# Designing an antibody Fv against acyl carrier protein

The target, acyl carrier protein: MPPPSPGPATAAATHRKEPDVTGDLTRILTDDLKLPADRLTDDASLDDAGFDSLAVVELSVLLTDRYGIDISDSDIWDAATLGQLDLLIITRRSGR

The starting Fv, numbered sequentially along each chain: VH: EVKLQESGGGLVQPGGSLKLSCATSGFTFSSYPMYWVRQTPEKRLEWVAYISPAGGYPYYPDTVKGRFTISRDNAKNTLYLQMSRLKSEDTAMYYCARGLKRGGLGYWGQGTTVTVSS VL: DIVLTQSPSSLSASLGDTITITCHASQNIYYFLSWYQQKPGNIPKLLIYKASNLHTGVPSRFSGSGSGTGFTLTISSLQPEDIATYYCQQDLRNPGTFGGGTKLEIK

Predicted starting complex, target first:
Amino acid sequence: MPPPSPGPATAAATHRKEPDVTGDLTRILTDDLKLPADRLTDDASLDDAGFDSLAVVELSVLLTDRYGIDISDSDIWDAATLGQLDLLIITRRSGR
Amino acid sequence: EVKLQESGGGLVQPGGSLKLSCATSGFTFSSYPMYWVRQTPEKRLEWVAYISPAGGYPYYPDTVKGRFTISRDNAKNTLYLQMSRLKSEDTAMYYCARGLKRGGLGYWGQGTTVTVSS
Amino acid sequence: DIVLTQSPSSLSASLGDTITITCHASQNIYYFLSWYQQKPGNIPKLLIYKASNLHTGVPSRFSGSGSGTGFTLTISSLQPEDIATYYCQQDLRNPGTFGGGTKLEIK
């Protein structure tokens, strides 16, 4: 069965240019880390998204190994929200 | 100054219920996950409940799952533990605790005693 | 659940000694291991977090080491106030399990 059709959020897709929790991060968190998808909002804390220290370590390793992003478990925990985590990842991908 | 103060302990018969409270102050309560830890008469420390900062992600070990419910009221800066179907092995000093970011339980209350006996 | 096994369960030592207490984890917990001190009649106090970092106010004669599955708490220049029970705790994943404790007595 296909997923439910997007509701009014598609009409409000003006947020597409600045998604704080992107499809890439969302997919990593749900598919690789097995976190519940219904808790993955921009303003959620990592704890409310279901992170424990193991999830943080696994994310750090995955970002390094799969994407070449140099990001420590401490850097990840210092992000107060998923939106801030996404921004950190984007910055580290782009930067230098 | 971080302060944690438990209350609501007491003597209860097996099968009974009890609700513990932990009043907090001195920090932004809604920003921190919170814990209940108990110490048995044999002095073993046992983690018994966790709740995420917004309250949406509670977690329990198998020993209390289904009998204990952790909750929080972030408007009142208060943590709760509802205990049901209490057993003699639930007799313990119950502490609320707040972790340090990413490591260890740096702040503990003074505890409240729960005694389950017939 | 991750099981932590402390050794020894009790220990008797003299003032000025250096002693070690070990904590073994049933699986890799990286460095997510904390140590606590509980003096008689008192609440537990955090000594060390992330295996080797001293918590604020803890004397430098306390140190922690280890990673993976094997961890050690070392107390040098043993003092009378070190009479306590010491606990390890993993905080890699919920539930954050504790070791069984090590009771330290000073002769």

All structures here are computed, so every effect on binding is a prediction rather than a measurement.

## Round 1

What happens with VH P to Y at position 33, VH Y to Q at position 57 and VL F to E at position 32?

Predicted affinity decreases sharply, so the starting design remains the reference, the best so far. In it, VH P33 grazes target D47, VH Y57 rests on target G50, and VL F32 covers target S53 and V57. The variant has no reliable pose, but charged glutamate is plausibly a poor partner for nonpolar valine.

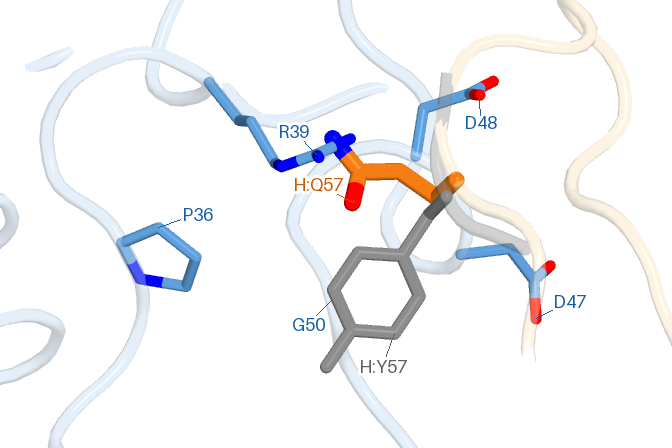
VH Y to Q at position 57 near target D48 and G50, with the old side chain gray, the new one orange and target residues blue. These views use one predicted model apiece and draw its polar contacts as dashes; only those that persist from model to model count as bonds in the text.

## Round 2

How does the design fare with VH K to P at position 101, VL L to Q at position 92 and VL R to H at position 93?

It ranks far lower. In the reference's CDR-L3, L92 packs against target S53 and L54 and hydrogen-bonds with them backbone to backbone, while VL R93 also meets L54. VH K101 has no stable contact. The new arrangement is uncertain, though polar glutamine may suit this patch less than leucine.

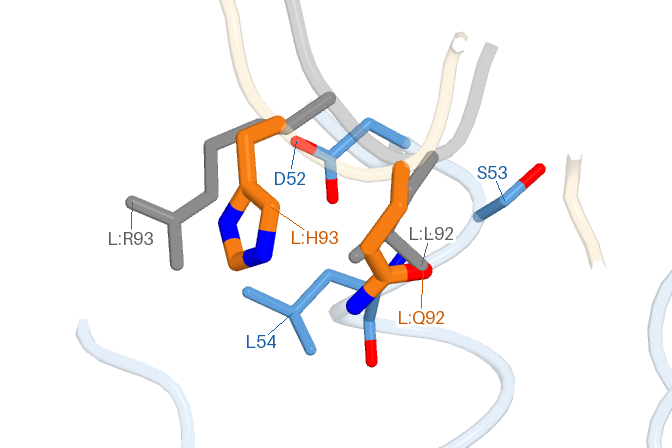
VL L to Q at position 92 and R to H at position 93, beside target S53 and L54.

## Round 3

What follows from VH P to K at position 53 and VL F to Y at position 32?

The modelled interaction gets stronger, and this becomes the reference. In CDR-H2, proline only packed against target D47; lysine adds a salt bridge and a backbone hydrogen bond, although VH Y50 loses its bond to D47. In CDR-L1, tyrosine preserves the packing against target S53 and V57 and hydrogen-bonds to target D73. Either mutation could account for the gain.

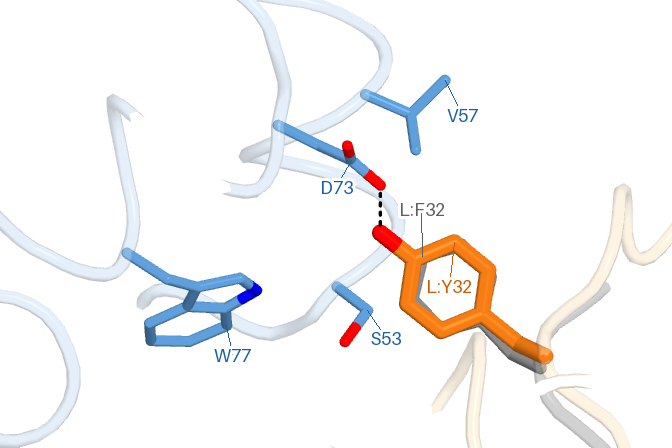
VL F to Y at position 32, with target S53, V57 and D73.

## Round 4

Where do VH P to S at position 33, VH Y to R at position 57 and VL L to W at position 92 leave the design?

It is a much poorer predicted binder and cannot be placed with confidence. Tryptophan may be too bulky where leucine meets target S53 and L54, and arginine removes the ring lying against target D48 and G50.

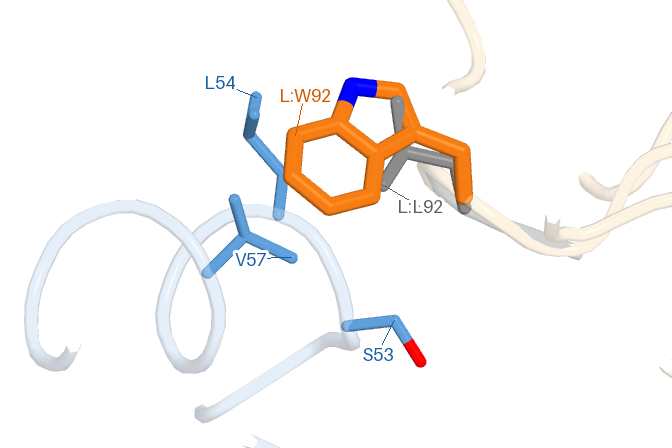
VL L to W at position 92, near target S53, L54 and V57.

## Round 5

What about VH P to L at position 33, VL L to D at position 92 and VL R to K at position 93?

The combination is predicted to be strongly deleterious, with its contacts unresolved. VH P33 and VL R93 only brush the target in the reference, so suspicion falls on aspartate, which would put a charge beside hydrophobic target L54.

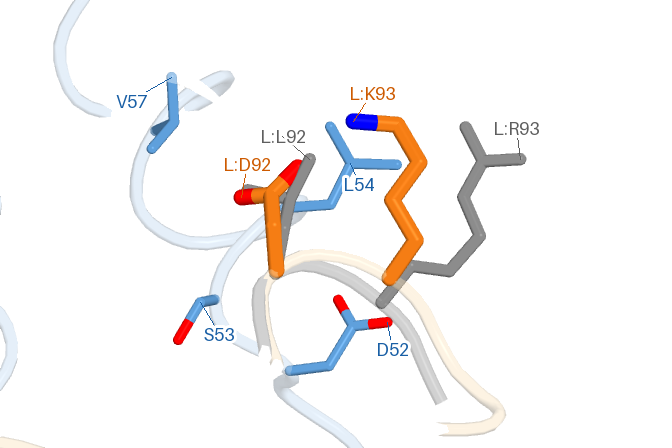
VL L to D at position 92 and R to K at position 93, near target D52, S53 and L54.

## Round 6

How do VH A to Q at position 54 and VL L to R at position 92 affect the prediction?

The modelled interaction gets far weaker, and no dependable pose emerges. VH A54 bonds to target D48 through its backbone, which needs no longer side chain. Arginine, like aspartate, may be too polar to replace leucine against target L54.

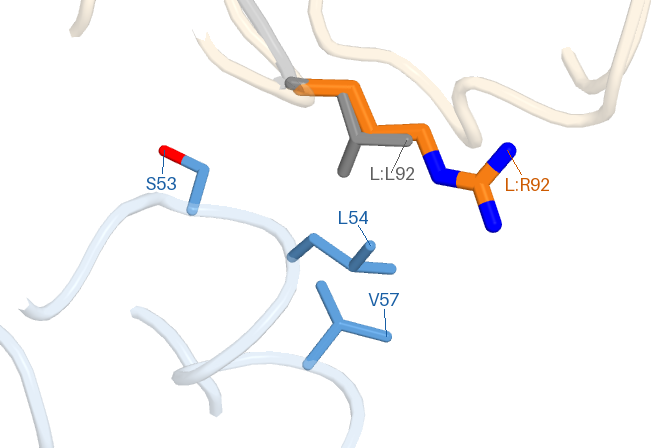
VL L to R at position 92, with target S53, L54 and V57.

## Round 7

What does VH Y to W at position 57 do alone?

It is predicted to be roughly neutral, so the reference keeps tyrosine. Packing shifts from target D48 and G50 to target P36, A49 and G50, suggesting that either aromatic ring can serve at this CDR-H2 site.

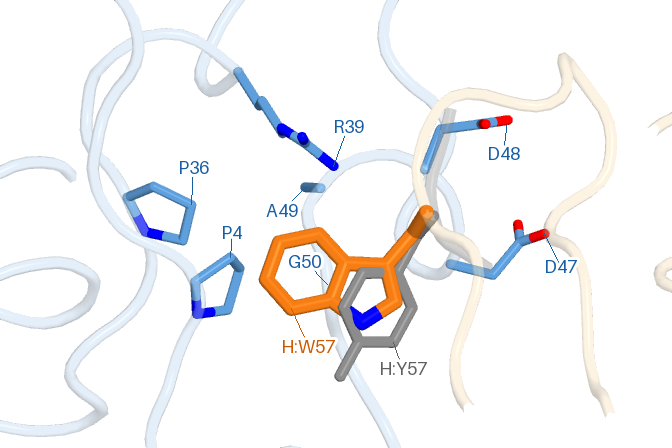
VH Y to W at position 57, among target P36, D48, A49 and G50.

## Round 8

And VH K to V at position 53?

Predicted affinity decreases, and lysine stays. Valine retains the packing and backbone hydrogen bond with target D47 but cannot form the salt bridge. As the only mutation, it points to the value of positive charge here.

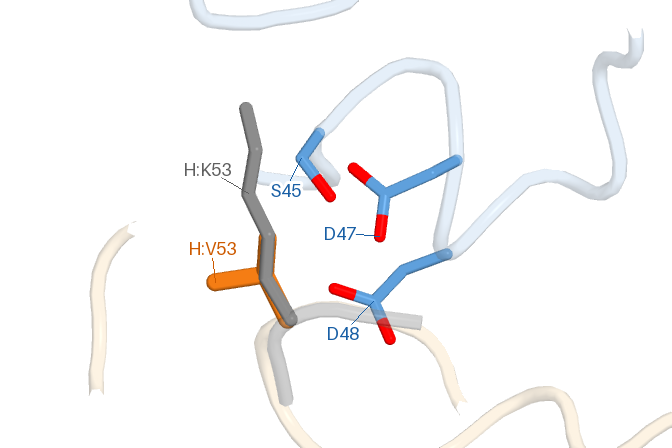
VH K to V at position 53, beside target S45, D47 and D48.

## Round 9

What comes of VL N to H at position 94?

The variant ranks higher and becomes the reference. Asparagine hardly reached target D52, whereas histidine packs against it and forms a backbone hydrogen bond. The larger ring probably helps seat this end of CDR-L3.

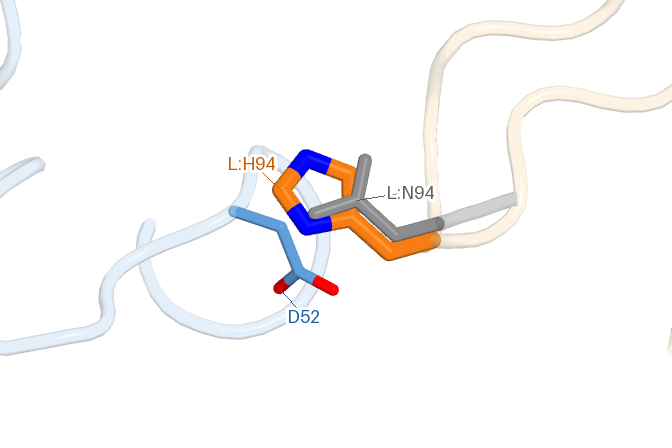
VL N to H at position 94, next to target D52.

## Round 10

What if VL takes Y to H at position 31 and Y to Q at position 32?

Predicted affinity decreases steeply. Both CDR-L1 tyrosines hydrogen-bond to target D73 in the reference, and VL Y32 also covers target S53 and V57. The shorter replacements may fail to reach, though their placement is uncertain.

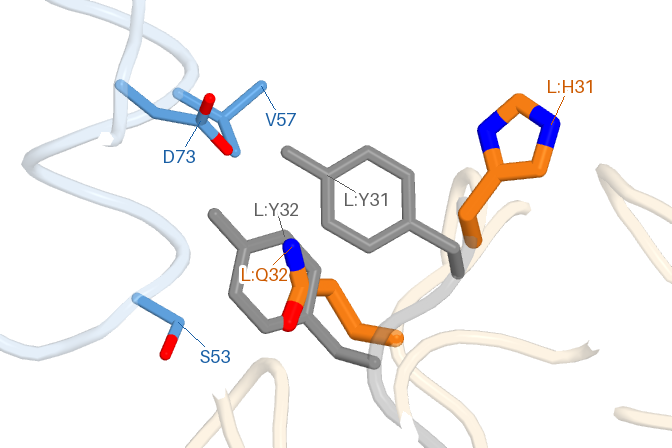
VL Y to H at position 31 and Y to Q at position 32, with target S53, V57 and D73.

## Round 11

How does VH respond to P to L at position 33 and S to N at position 52?

The design ranks far lower. Leucine packs against target D47, and asparagine bonds to that residue's backbone, but serine's contacts with target D48 disappear. Backbone bonds from VH A54 and G55 to target D48, and from VH G56 to target R39, also go. The larger residues seem to displace CDR-H2, at a cost that extra packing by VH Y57 does not repay.

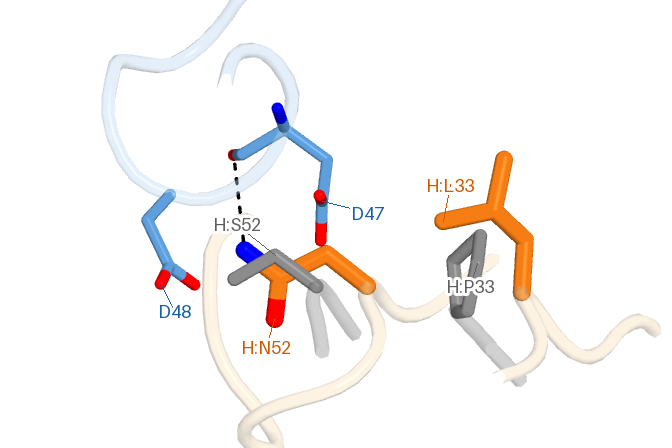
VH P to L at position 33 and S to N at position 52, near target D47 and D48.

## Round 12

What results from VH Y to D at position 50, VH Y to L at position 57 and VL L to F at position 92?

This is a far poorer predicted binder, with no trustworthy pose. Aspartate may repel nearby target D47, which VH Y50 only skims. The other mutations could disturb packing against target D48, G50, S53 and L54.

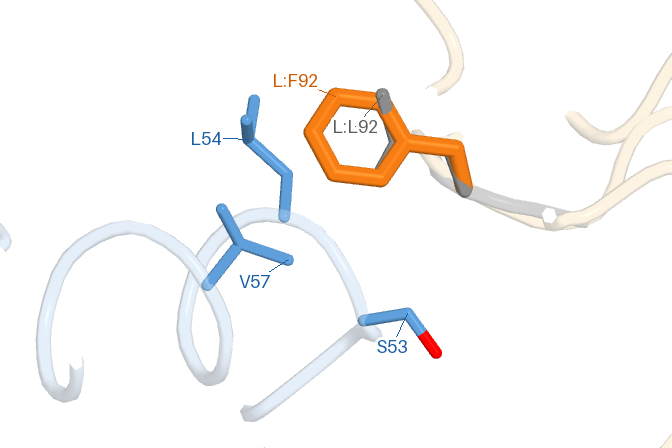
VL L to F at position 92, beside target S53, L54 and V57.

## Round 13

How do VH A to L at position 54, VH G to P at position 56 and VL Y to F at position 32 compare with the reference?

The modelled interaction gets weaker. The new VH residues add packing around target D48 and R39, and backbone bonds are both gained and lost. Phenylalanine keeps the ring contacts but lacks the hydroxyl for bonding to target D73, a plausible cause that this round does not isolate.

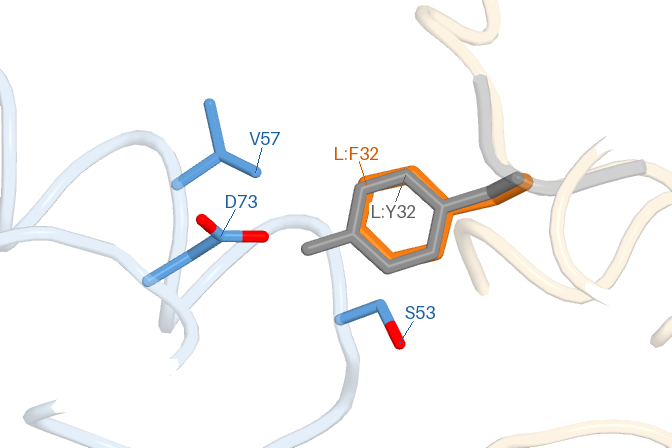
VL Y to F at position 32, with target S53, V57 and D73.

## Round 14

What is the effect of VH S to H at position 52 with VL Y to G at position 31?

The pair is predicted to be highly deleterious, leaving the pose in doubt. Histidine may crowd the spot where serine bonds to target D48, and glycine has no side chain to reach target D73.

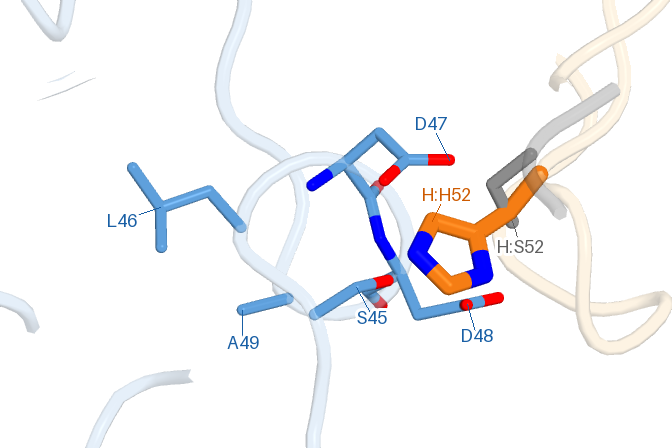
VH S to H at position 52, near target D47 and D48.

## Round 15

How about VH S to P at position 52 with VL R to F at position 93?

The variant ranks much lower, and its contacts cannot be established. Proline lacks serine's hydroxyl for target D48 and may distort CDR-H2, while phenylalanine could alter the packing that arginine provides against target L54.

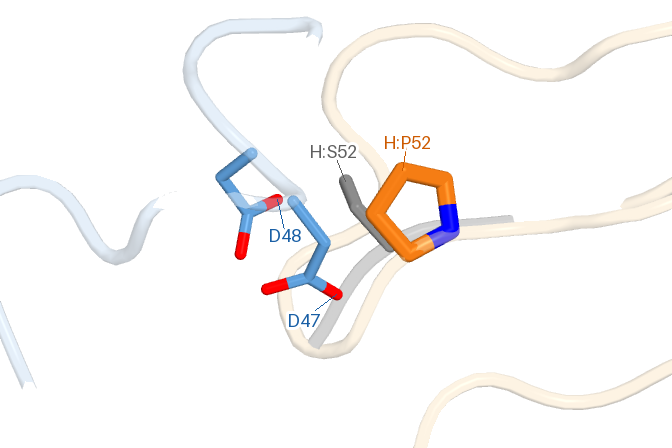
VH S to P at position 52, beside target D47 and D48.

## Round 16

What happens when VH takes K to R at position 53, P to T at position 58 and G to A at position 104?

Predicted affinity increases, and all three mutations enter the reference. Arginine keeps lysine's contacts with target D47, including the salt bridge, and adds packing against target S45. VH T58 and A104 make no lasting target contact but might adjust their loops, as VH R102 in CDR-H3 now lies against target W77. The contributions cannot be separated.

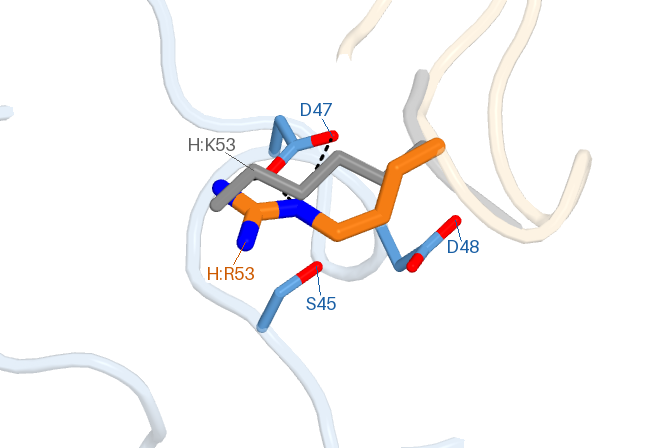
VH K to R at position 53, with target S45, D47 and D48.

## Round 17

Where do VH A to L at position 54 and VL Y to P at position 32 lead?

The modelled interaction gets much weaker, with no settled pose. This leucine kept alanine's backbone bond to target D48 in round 13, so proline is the likelier cause: it removes the ring covering target S53 and V57 and the hydroxyl that reaches target D73.

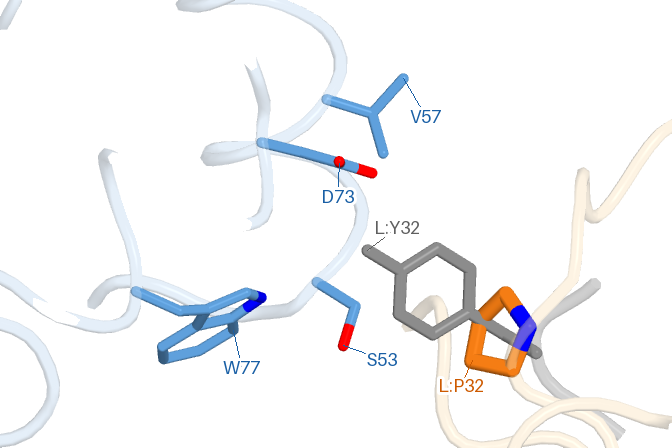
VL Y to P at position 32, near target S53, V57 and D73.

## Round 18

What do VH P to I at position 33 and VH R to V at position 53 do together?

Predicted affinity decreases greatly, and the reference stands. Both original residues lie against target D47. The new contacts are uncertain, but valine cannot supply the salt bridge, and branched isoleucine may fit CDR-H1 less well than proline.

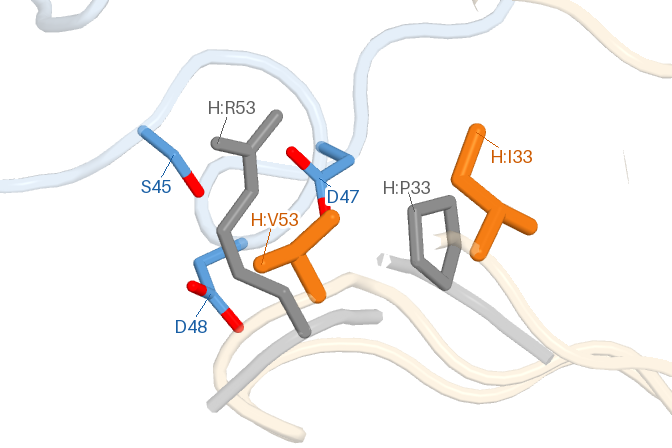
VH P to I at position 33 and R to V at position 53, near target S45, D47 and D48.

## What the predictions favor

The best design comes from round 16 and is a far better predicted binder than the start. It carries VH R53, T58 and A104 with VL Y32 and H94.

Its sequence: VH: EVKLQESGGGLVQPGGSLKLSCATSGFTFSSYPMYWVRQTPEKRLEWVAYISRAGGYTYYPDTVKGRFTISRDNAKNTLYLQMSRLKSEDTAMYYCARGLKRGALGYWGQGTTVTVSS VL: DIVLTQSPSSLSASLGDTITITCHASQNIYYYLSWYQQKPGNIPKLLIYKASNLHTGVPSRFSGSGSGTGFTLTISSLQPEDIATYYCQQDLRHPGTFGGGTKLEIK

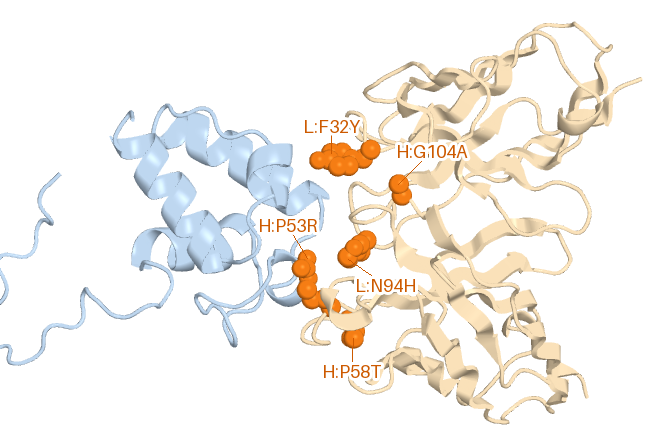
The whole final complex, with the target pale blue, the binder pale orange and side chains that differ from the start as orange spheres.

Around acidic target D47 and D48, the predictions favor a long, positive side chain at VH 53, a small serine at VH 52 and a backbone at VH 54 to 56 placed to hydrogen-bond with D48. Proline at VH 33 and tyrosine or tryptophan at VH 57 supply the surrounding packing.

On the VL side, they favor Y30 and Y32 against target V57, hydrogen bonds from Y31 and Y32 to target D73, leucine at 92 against target S53 and L54, and histidine at 94 beside target D52.

They argue against removing the charge at VH 53, giving up the tyrosines at VL 31 and 32, or replacing VH P33, VH S52 or VL L92. Only the first of these warnings rests on a lone mutation; the others are inferred from combinations that repeatedly rank lower.